# Swaps on a minibinder against Streptomyces peptidase M23

Target, peptidase M23 from Streptomyces: MIKSRLGALALTAASAGILSIVPTQAHAAGGSSGCISNAATPSQAFCFFYNSNLGGSYAGMATRQATLAGHKFSYVGTTNAGIGQNVMNNSASVYNNNSTCVRIYYNSNFAGPSDTVSARSGRNLANTYNNNASSLPC

Starting binder, 77 residues in four helices: SELAEKRAEFIAELKELTAELAKTTDPEERKEILKEFKEVLDEATEEFPDDPVFNNVKILLEGGNFDEAEVMVFLNQ

In silico complex, binder last:
Amino acid sequence: MIKSRLGALALTAASAGILSIVPTQAHAAGGSSGCISNAATPSQAFCFFYNSNLGGSYAGMATRQATLAGHKFSYVGTTNAGIGQNVMNNSASVYNNNSTCVRIYYNSNFAGPSDTVSARSGRNLANTYNNNASSLPC
Amino acid sequence: SELAEKRAEFIAELKELTAELAKTTDPEERKEILKEFKEVLDEATEEFPDDPVFNNVKILLEGGNFDEAEVMVFLNQ
Repeated sequence: MIKSRLGALALTAASAGILSIVPTQAHAAGGSSGCISNAATPSQAFCFFYNSNLGGSYAGMATRQATLAGHKFSYVGTTNAGIGQNVMNNSASVYNNNSTCVRIYYNSNFAGPSDTVSARSGRNLANTYNNNASSLPC
Repeated sequence: SELAEKRAEFIAELKELTAELAKTTDPEERKEILKEFKEVLDEATEEFPDDPVFNNVKILLEGGNFDEAEVMVFLNQ
């Protein structure tokens, strides 16, 4: 596996010469890395994203939210899409940087259709796409 | 185990490709490295379909935001 593929690619990239690894500065500073790369305290380690595929602006919070009312997308992510808007009923994807799964619910107080996200995993919302109102750890 | 070694080989290969991308600015060279990256990742997800590391990297690739630093965060887990 390693032997055949790495050998071929090494020839094409040997002269790149760029000293800095550039995540674009916007991605490094404002990308989803605040949610995925530095294990946040439990109070910030569950993130809702405005766009699918961990895209757009985001908000970090604890996994238990009896209501999502009052949370706003306060961090620029891959783009500033959705910045300052409500998280509730307005989210497309999540990342769960916790060791337990989380269920996202259609209604407040852990009611209605739900989506489950595994520990240390992201996913696009389906049953709760733009209809996310509460969350509860499994 | 044989599965753990195979997984580690996929991780190492993806890390190497990510490092090559980080050194590469030419758009055509980047496209070729990304093509190889996707091929390795497809094999990894076939072998380990429920592995969160490979699935998280796939989400980033599909979003069109291939940021090498974010990919390395997942690959180092």

Binder helices 1 and 2 lay against the target's N-terminal stretch, around R5 and L9. Helix 3 covered target N53 and L54, and its N56 hydrogen-bonded to the backbone of target R120 and G122. Helix 4 met target S32, S33, I36 and Y95.

All structures and outcomes here were computed, with nothing measured in an assay. Each step was made on the incumbent, the best design so far, and compared with it. Residues belong to the binder unless marked as the target's.

## Helix 4 and its neighbours

Step 1 made E13A, P52F and Q77E. E13 had rested on target M1 and R5, P52 had grazed target R120 and S121, and Q77 had grazed target I36 and Y95. The variant was predicted to bind less strongly and was dropped. It had no reliable placement on the target, so no single swap could be blamed.

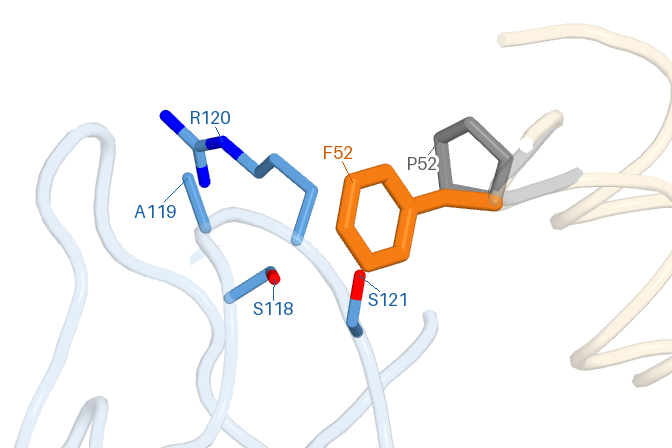
P52F overlaid on the earlier pose near target R120 and S121, with the old side chain gray, the new one orange and target residues blue. Only one of the repeated predictions is pictured each time, with dashes for its possible hydrogen bonds; the text counts only contacts that most of the models share.

Step 2 made E16V, D67K and E70Q. E16 had brushed target L6, and D67 had no lasting contact. E70 had hydrogen-bonded to target S32 and S33 and leaned on target I36. Swapping these in left a weaker predicted binder, with an uncertain pose. Losing a carboxylate suited to backbone amides may have contributed.

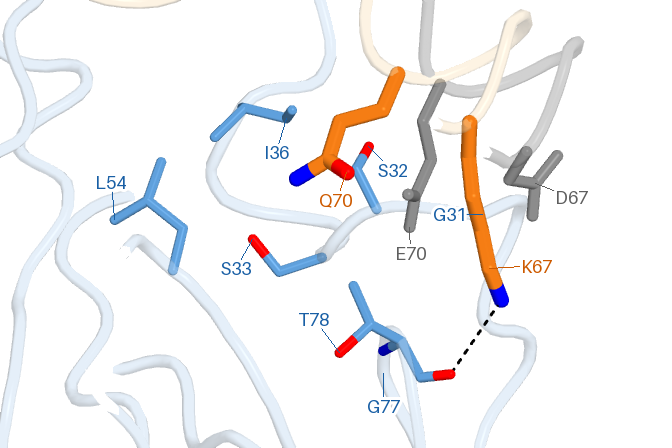
E70Q and D67K with target S32, S33, I36 and T78.

Step 3 made D67V, E70R and F74S. D67 had been free of the target, E70 had held the two target serines, and F74 had covered target I36 and Y95. Relative to the incumbent, modelled binding deteriorated. No dependable pose emerged; charge reversal and the loss of an aromatic ring were both plausible causes.

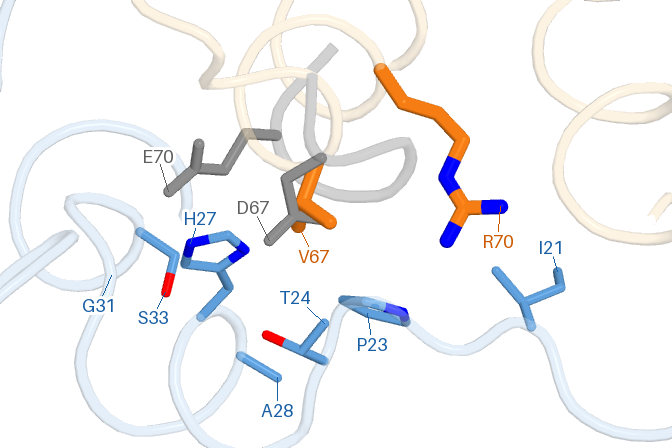
E70R and D67V overlaid on the earlier pose near target H27, G31 and S33.

Step 4 made Q77M alone, at the terminal residue that had skimmed target I36 and Y95. The variant was predicted to bind more strongly and replaced the starting design as incumbent. The pose shifted, and M77 only grazed target Y95 and N97. Methionine may suit that aromatic edge, though such light contact explained little.

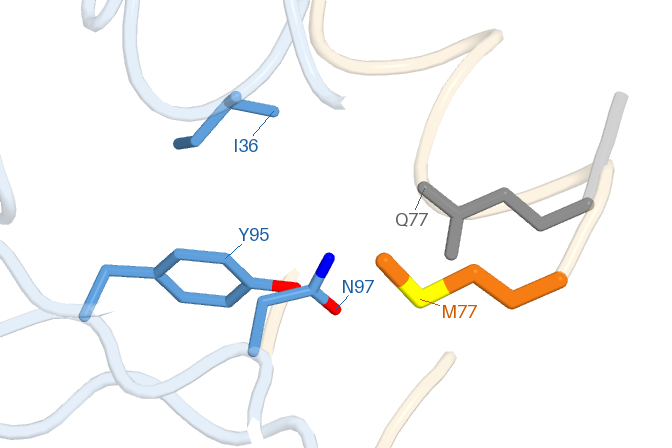
Q77M with target I36, Y95 and N97.

## Position 59 on helix 3, position 70 on helix 4

Step 5 made F10Y, I59M and E70F. F10 had no stable target contact, I59 had sat on target N53, L54 and G122, and E70 had bonded to target S32 and S33. Swapping these in left a predicted binder about as good, and the incumbent stayed. In a different pose, M59 additionally reached target R123, while F70 found no steady partner. A gain and a loss may have cancelled.

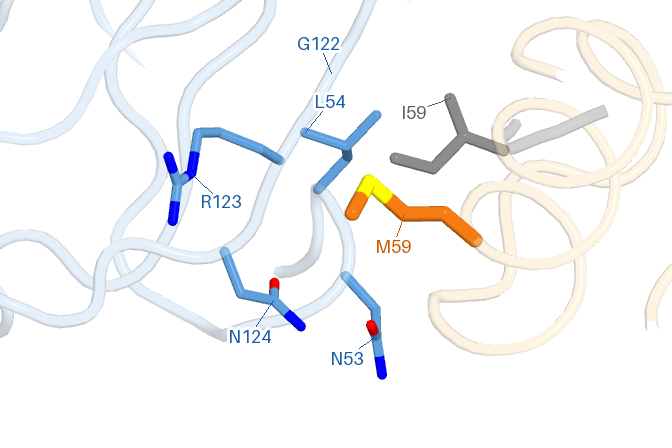
I59M with target N53, L54 and G122 to N124.

Step 6 made F10Y, T25K and I59M. Of the old residues, only I59 had engaged the target, at N53, L54 and G122. Relative to the incumbent, computed binding improved, and all three swaps were kept. M59 again added target R123, Y10 and K25 stayed off the interface, and in the shifted pose E70 lost its backbone bond to target S32. Methionine's longer, flexible chain probably fitted the strand better, although it was never tested alone.

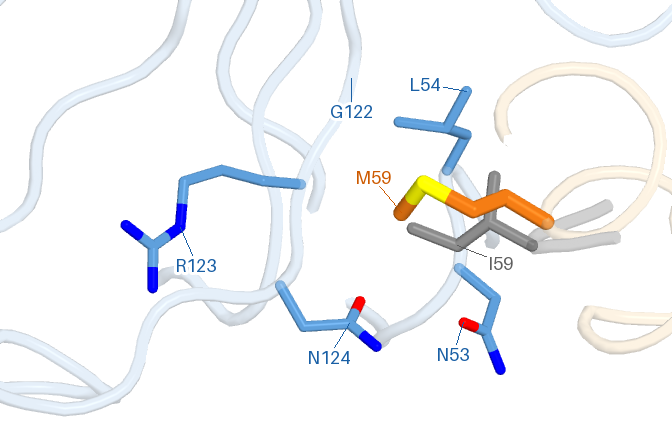
I59M beside target N53, L54, G122 and R123.

Step 7 made E28A and E70F. E28 had no regular partner; E70 had lain against target S32, S33 and I36, bonding to the backbone of target S33. The variant was predicted to bind less strongly. The binder shifted, leaving F70 unengaged and F74 off target I36. New contacts from E36 to target L9 and N56 to target S121 apparently did not compensate.

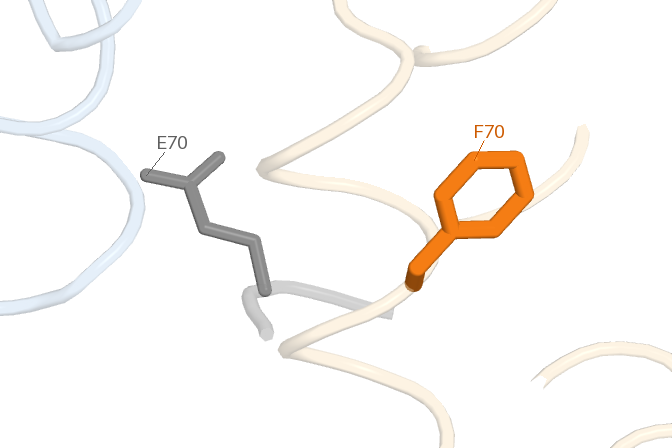
E70F, with the old binder overlaid on the new pose and no target residue close enough to draw.

Step 8 made E20Q, K25R and G63H. E20 had brushed target L6, G63 had brushed target N53, and K25 had touched nothing consistently. Swapping these in left a far weaker predicted binder that could not be placed with confidence. Histidine may have crowded a spot where glycine allowed close approach.

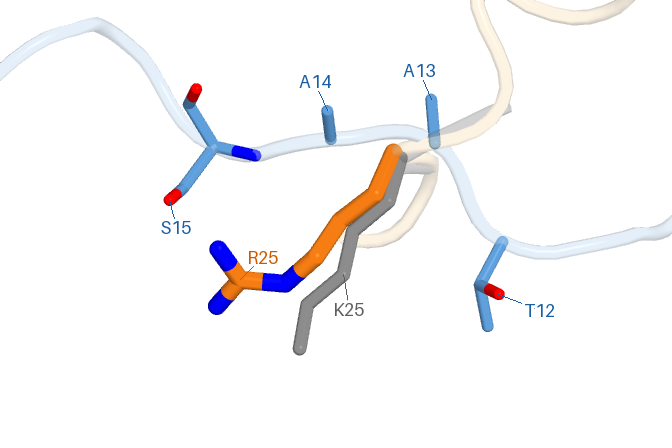
K25R overlaid on the earlier pose near target T12 to S15.

Step 9 made E13Q, M59A and E70K. E13 had met target R5; M59 had spanned target N53, L54, G122 and R123; E70 had met target S32, S33 and I36. Against the incumbent, modelled binding deteriorated sharply. The pose was unresolved, perhaps because three contact patches changed together, with alanine removing most of the side chain at 59.

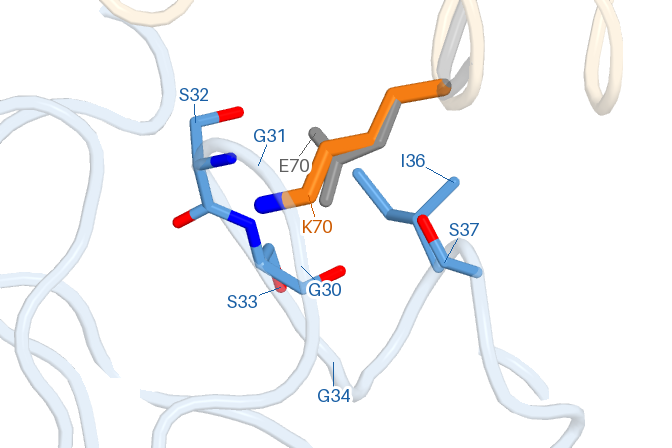
E70K overlaid on the earlier pose near target S32, S33 and I36.

Step 10 made E70F alone, replacing the glutamate bonded to the backbone of target S33. The variant was predicted to bind much less strongly, so the step 6 design remained. F70 made no lasting contact, and V73 and F74 both left target I36. The shifted binder gained contacts through L60, G63 and N65, but the glutamate had probably been holding helix 4 in place.

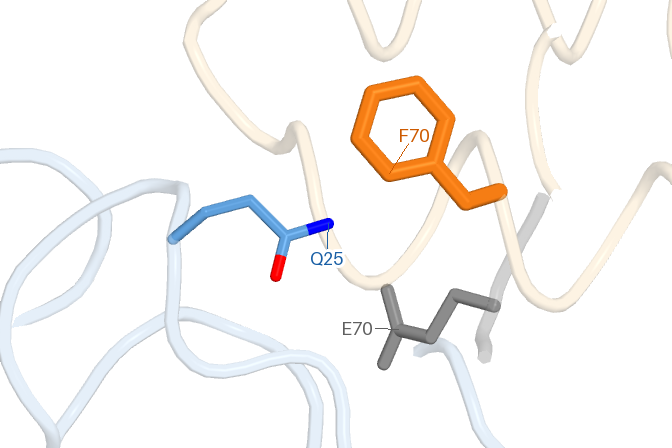
E70F near target Q25, with the old binder overlaid on the new pose.

Step 11 made F37V, E47L and E70F. F37 and E47, on helix 2, had no steady target contacts; E70 had sat on target S32, S33 and I36. Swapping these in left a stronger predicted binder, the new incumbent. The pose shifted, and F70 now nestled against target I36, Y58 and T78. F74 gained target L54, V73 gained target S37, and N65 bonded to the backbone of target N53. Since E70F alone had fared badly on the same incumbent, one or both helix 2 swaps made the difference, perhaps by repacking the bundle so the ring could reach nonpolar surface.

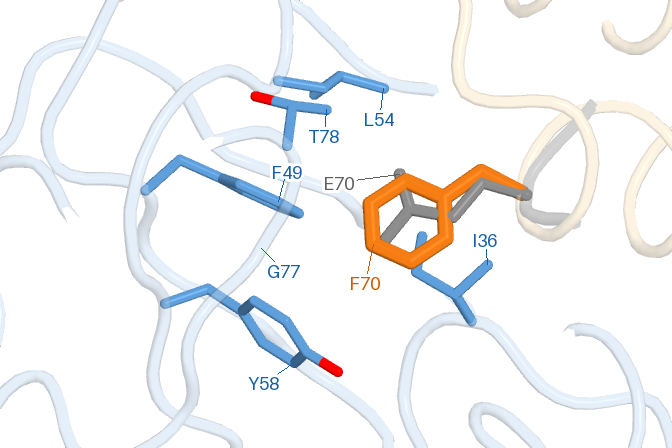
E70F with target I36, Y58 and T78, the old binder overlaid on the new pose.

## Helix 1 and the helix 4 face

Step 12 made E9G, M59T and M72L. E9 and M72 had no persistent partners, whereas M59 had covered target N53, L54 and G122 to N124. Relative to the incumbent, predicted binding fell steeply, with no trustworthy pose. Short, branched threonine probably could not span methionine's patch, and glycine may also have loosened helix 1.

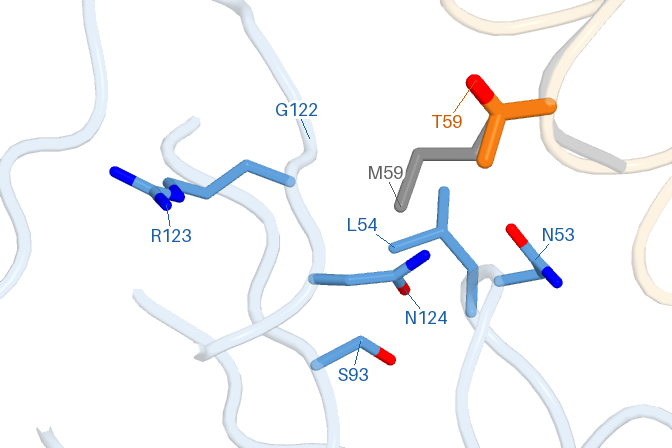
M59T overlaid on the earlier pose near target N53, L54 and R123.

Step 13 made A19Y and M72H, at two positions without stable target contact. The variant was predicted to bind far less strongly. Neither new residue engaged the target, but the pose shifted: N65 lost target N53 and T78, while helix 1 gained contacts with target I2 and R5. The contacts did not explain how the swaps caused this.

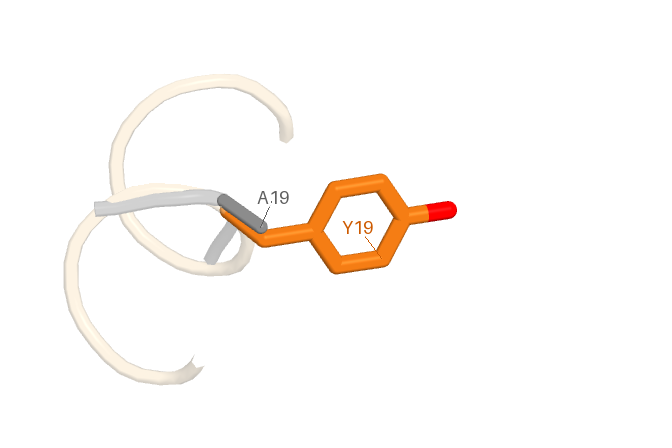
A19Y, with the old binder overlaid on the new pose and no target residue within drawing range.

Step 14 made E13F, D67E and N76Q. E13 had rested on target I2 and L6; D67 and N76 had skimmed target T78 and N38, respectively. Swapping these in left a much weaker predicted binder. It sat differently, with none of the new side chains in steady contact. Nonpolar neighbours were apparently not enough to give a ring at 13 a seat.

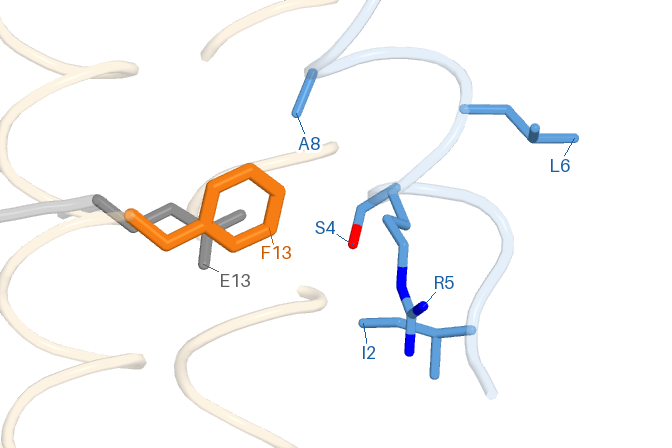
E13F with target I2, R5 and L6.

Step 15 made V40I, E46K and F70Q. V40 had touched target R5, E46 had no fixed partner, and F70 had lain on target I36, Y58 and T78. Compared with the incumbent, computed binding deteriorated. In the shifted pose, I40 lost target R5, Q70 met only target S33, and F74 left target L54. Reduced nonpolar packing was the likely cost.

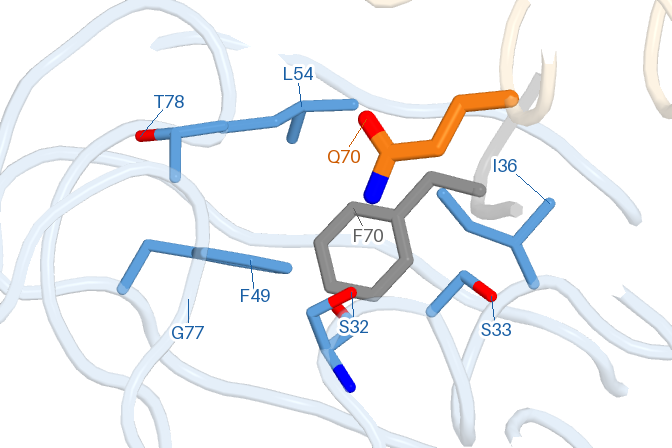
F70Q with target S33, I36, L54 and T78.

Step 16 made F70K alone, replacing the ring that lay on target I36, Y58 and T78. The variant was predicted to bind far less strongly, and the step 11 design stayed. K70 kept only target I36, the binder moved, and F74 again lost target L54. Lysine's slender, charged chain probably could not replace the ring's broad face in this background.

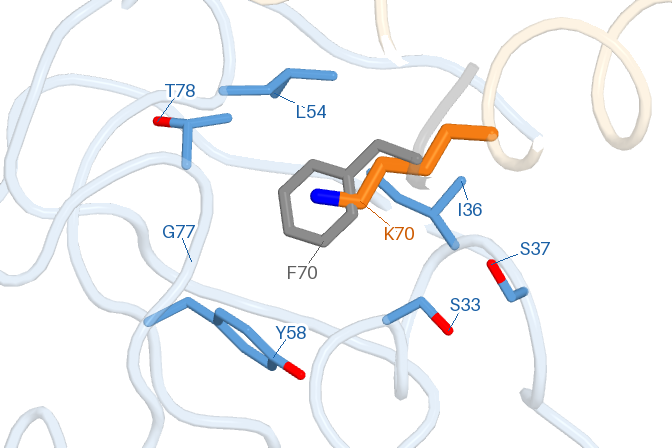
F70K with target I36, Y58 and T78.

## Helices 1 and 3

Step 17 made L17F and E46K. L17 had grazed target L9, and E46 had no lasting contact. Swapping these in left a stronger predicted binder, and both were carried forward. F17 lay against target R5, while K46 stayed unengaged. As the pose shifted, D67 bonded to the backbone of target S32 and F70 gained target S32 and S33, though V73 and F74 left target I36. Aromatic rings pair well with arginine, making F17 the likelier contributor, but it was not isolated.

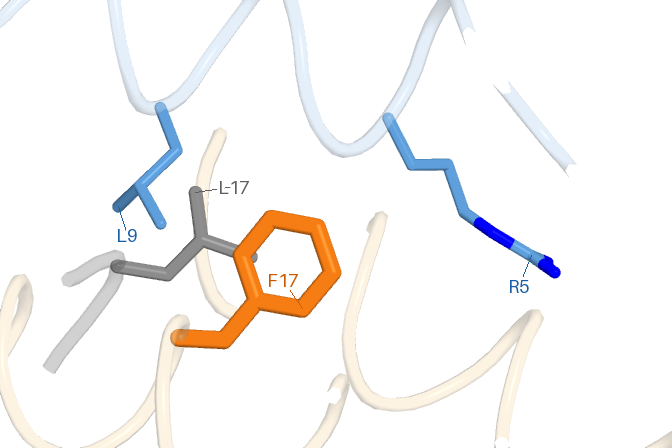
L17F with target R5 and L9.

Step 18 made E16L, E29Y and L60P. E16 had brushed target L9, E29 had no regular partner, and L60 had pressed on target L54. Relative to the incumbent, modelled binding deteriorated greatly, and no reliable pose was found. Proline lacks the backbone hydrogen a helix needs and may have distorted helix 3.

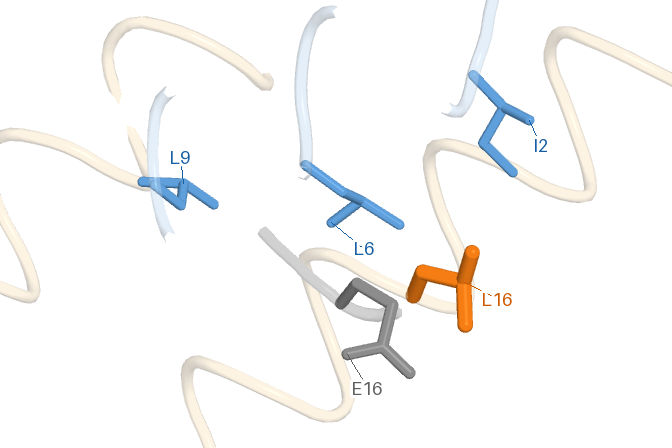
E16L with target I2, L6 and L9.

Step 19 made E16I, K23A and P52K. All three had made only glancing contacts: E16 with target L9, K23 with target I18, and P52 with target R120 and S121. The variant was predicted to bind much less strongly and was dropped. K52 bonded to the backbone of target A119 and V73 regained target I36, but D67 and F70 lost their hold on the target serines. The shift in pose seemingly cost more than it gained.

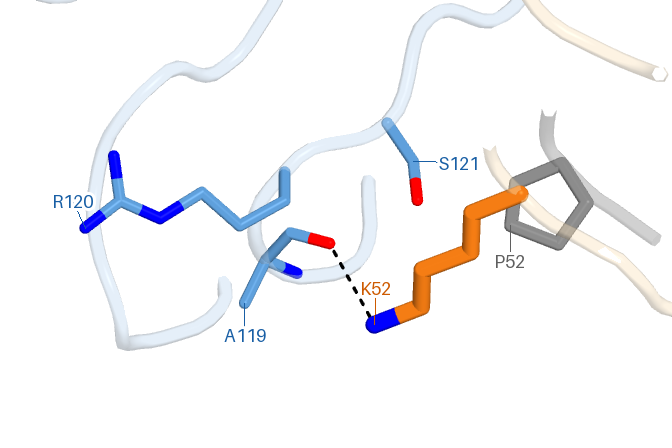
P52K with target A119, R120 and S121.

## The interface as a whole

The best design was that of step 17, predicted to bind far better than the start, with a confidently modelled interface. It carried F10Y, L17F, T25K, F37V, E46K, E47L, I59M, E70F and Q77M.

Final binder: SELAEKRAEYIAELKEFTAELAKTKDPEERKEILKEVKEVLDEATKLFPDDPVFNNVKMLLEGGNFDEAFVMVFLNM

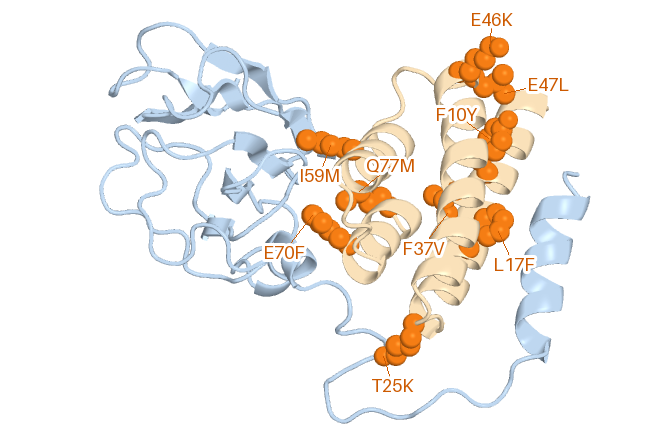
The final complex, with the target pale blue, the binder pale orange and side chains that differ from the start as orange spheres.

The predictions favor a binder that covers three patches. Around target R5, they favor acidic side chains at 13 and 43 for salt bridges, with an aromatic at 17 and valine at 40 packed alongside. On helix 3, they favor a long, flexible, nonpolar residue at 59, bridging target N53 and L54 to the strand at target G122 to N124. L60 adds packing, and N56, never varied, supplies hydrogen bonds to the target backbone. Around target S32, I36 and Y95, they favor a hydrogen-bonding aspartate at 67 and aromatics at 70 and 74. The ring at 70 paid off only in the company of V37 and L47; without them, no replacement outdid glutamate.

The predictions disfavor lysine at 70. On weaker evidence from combined swaps, they also disfavor short side chains at 59, proline at 60, bulk at 63, and replacing E13 or P52. Positions away from the interface need care too, since swapping them alone could move the modelled pose.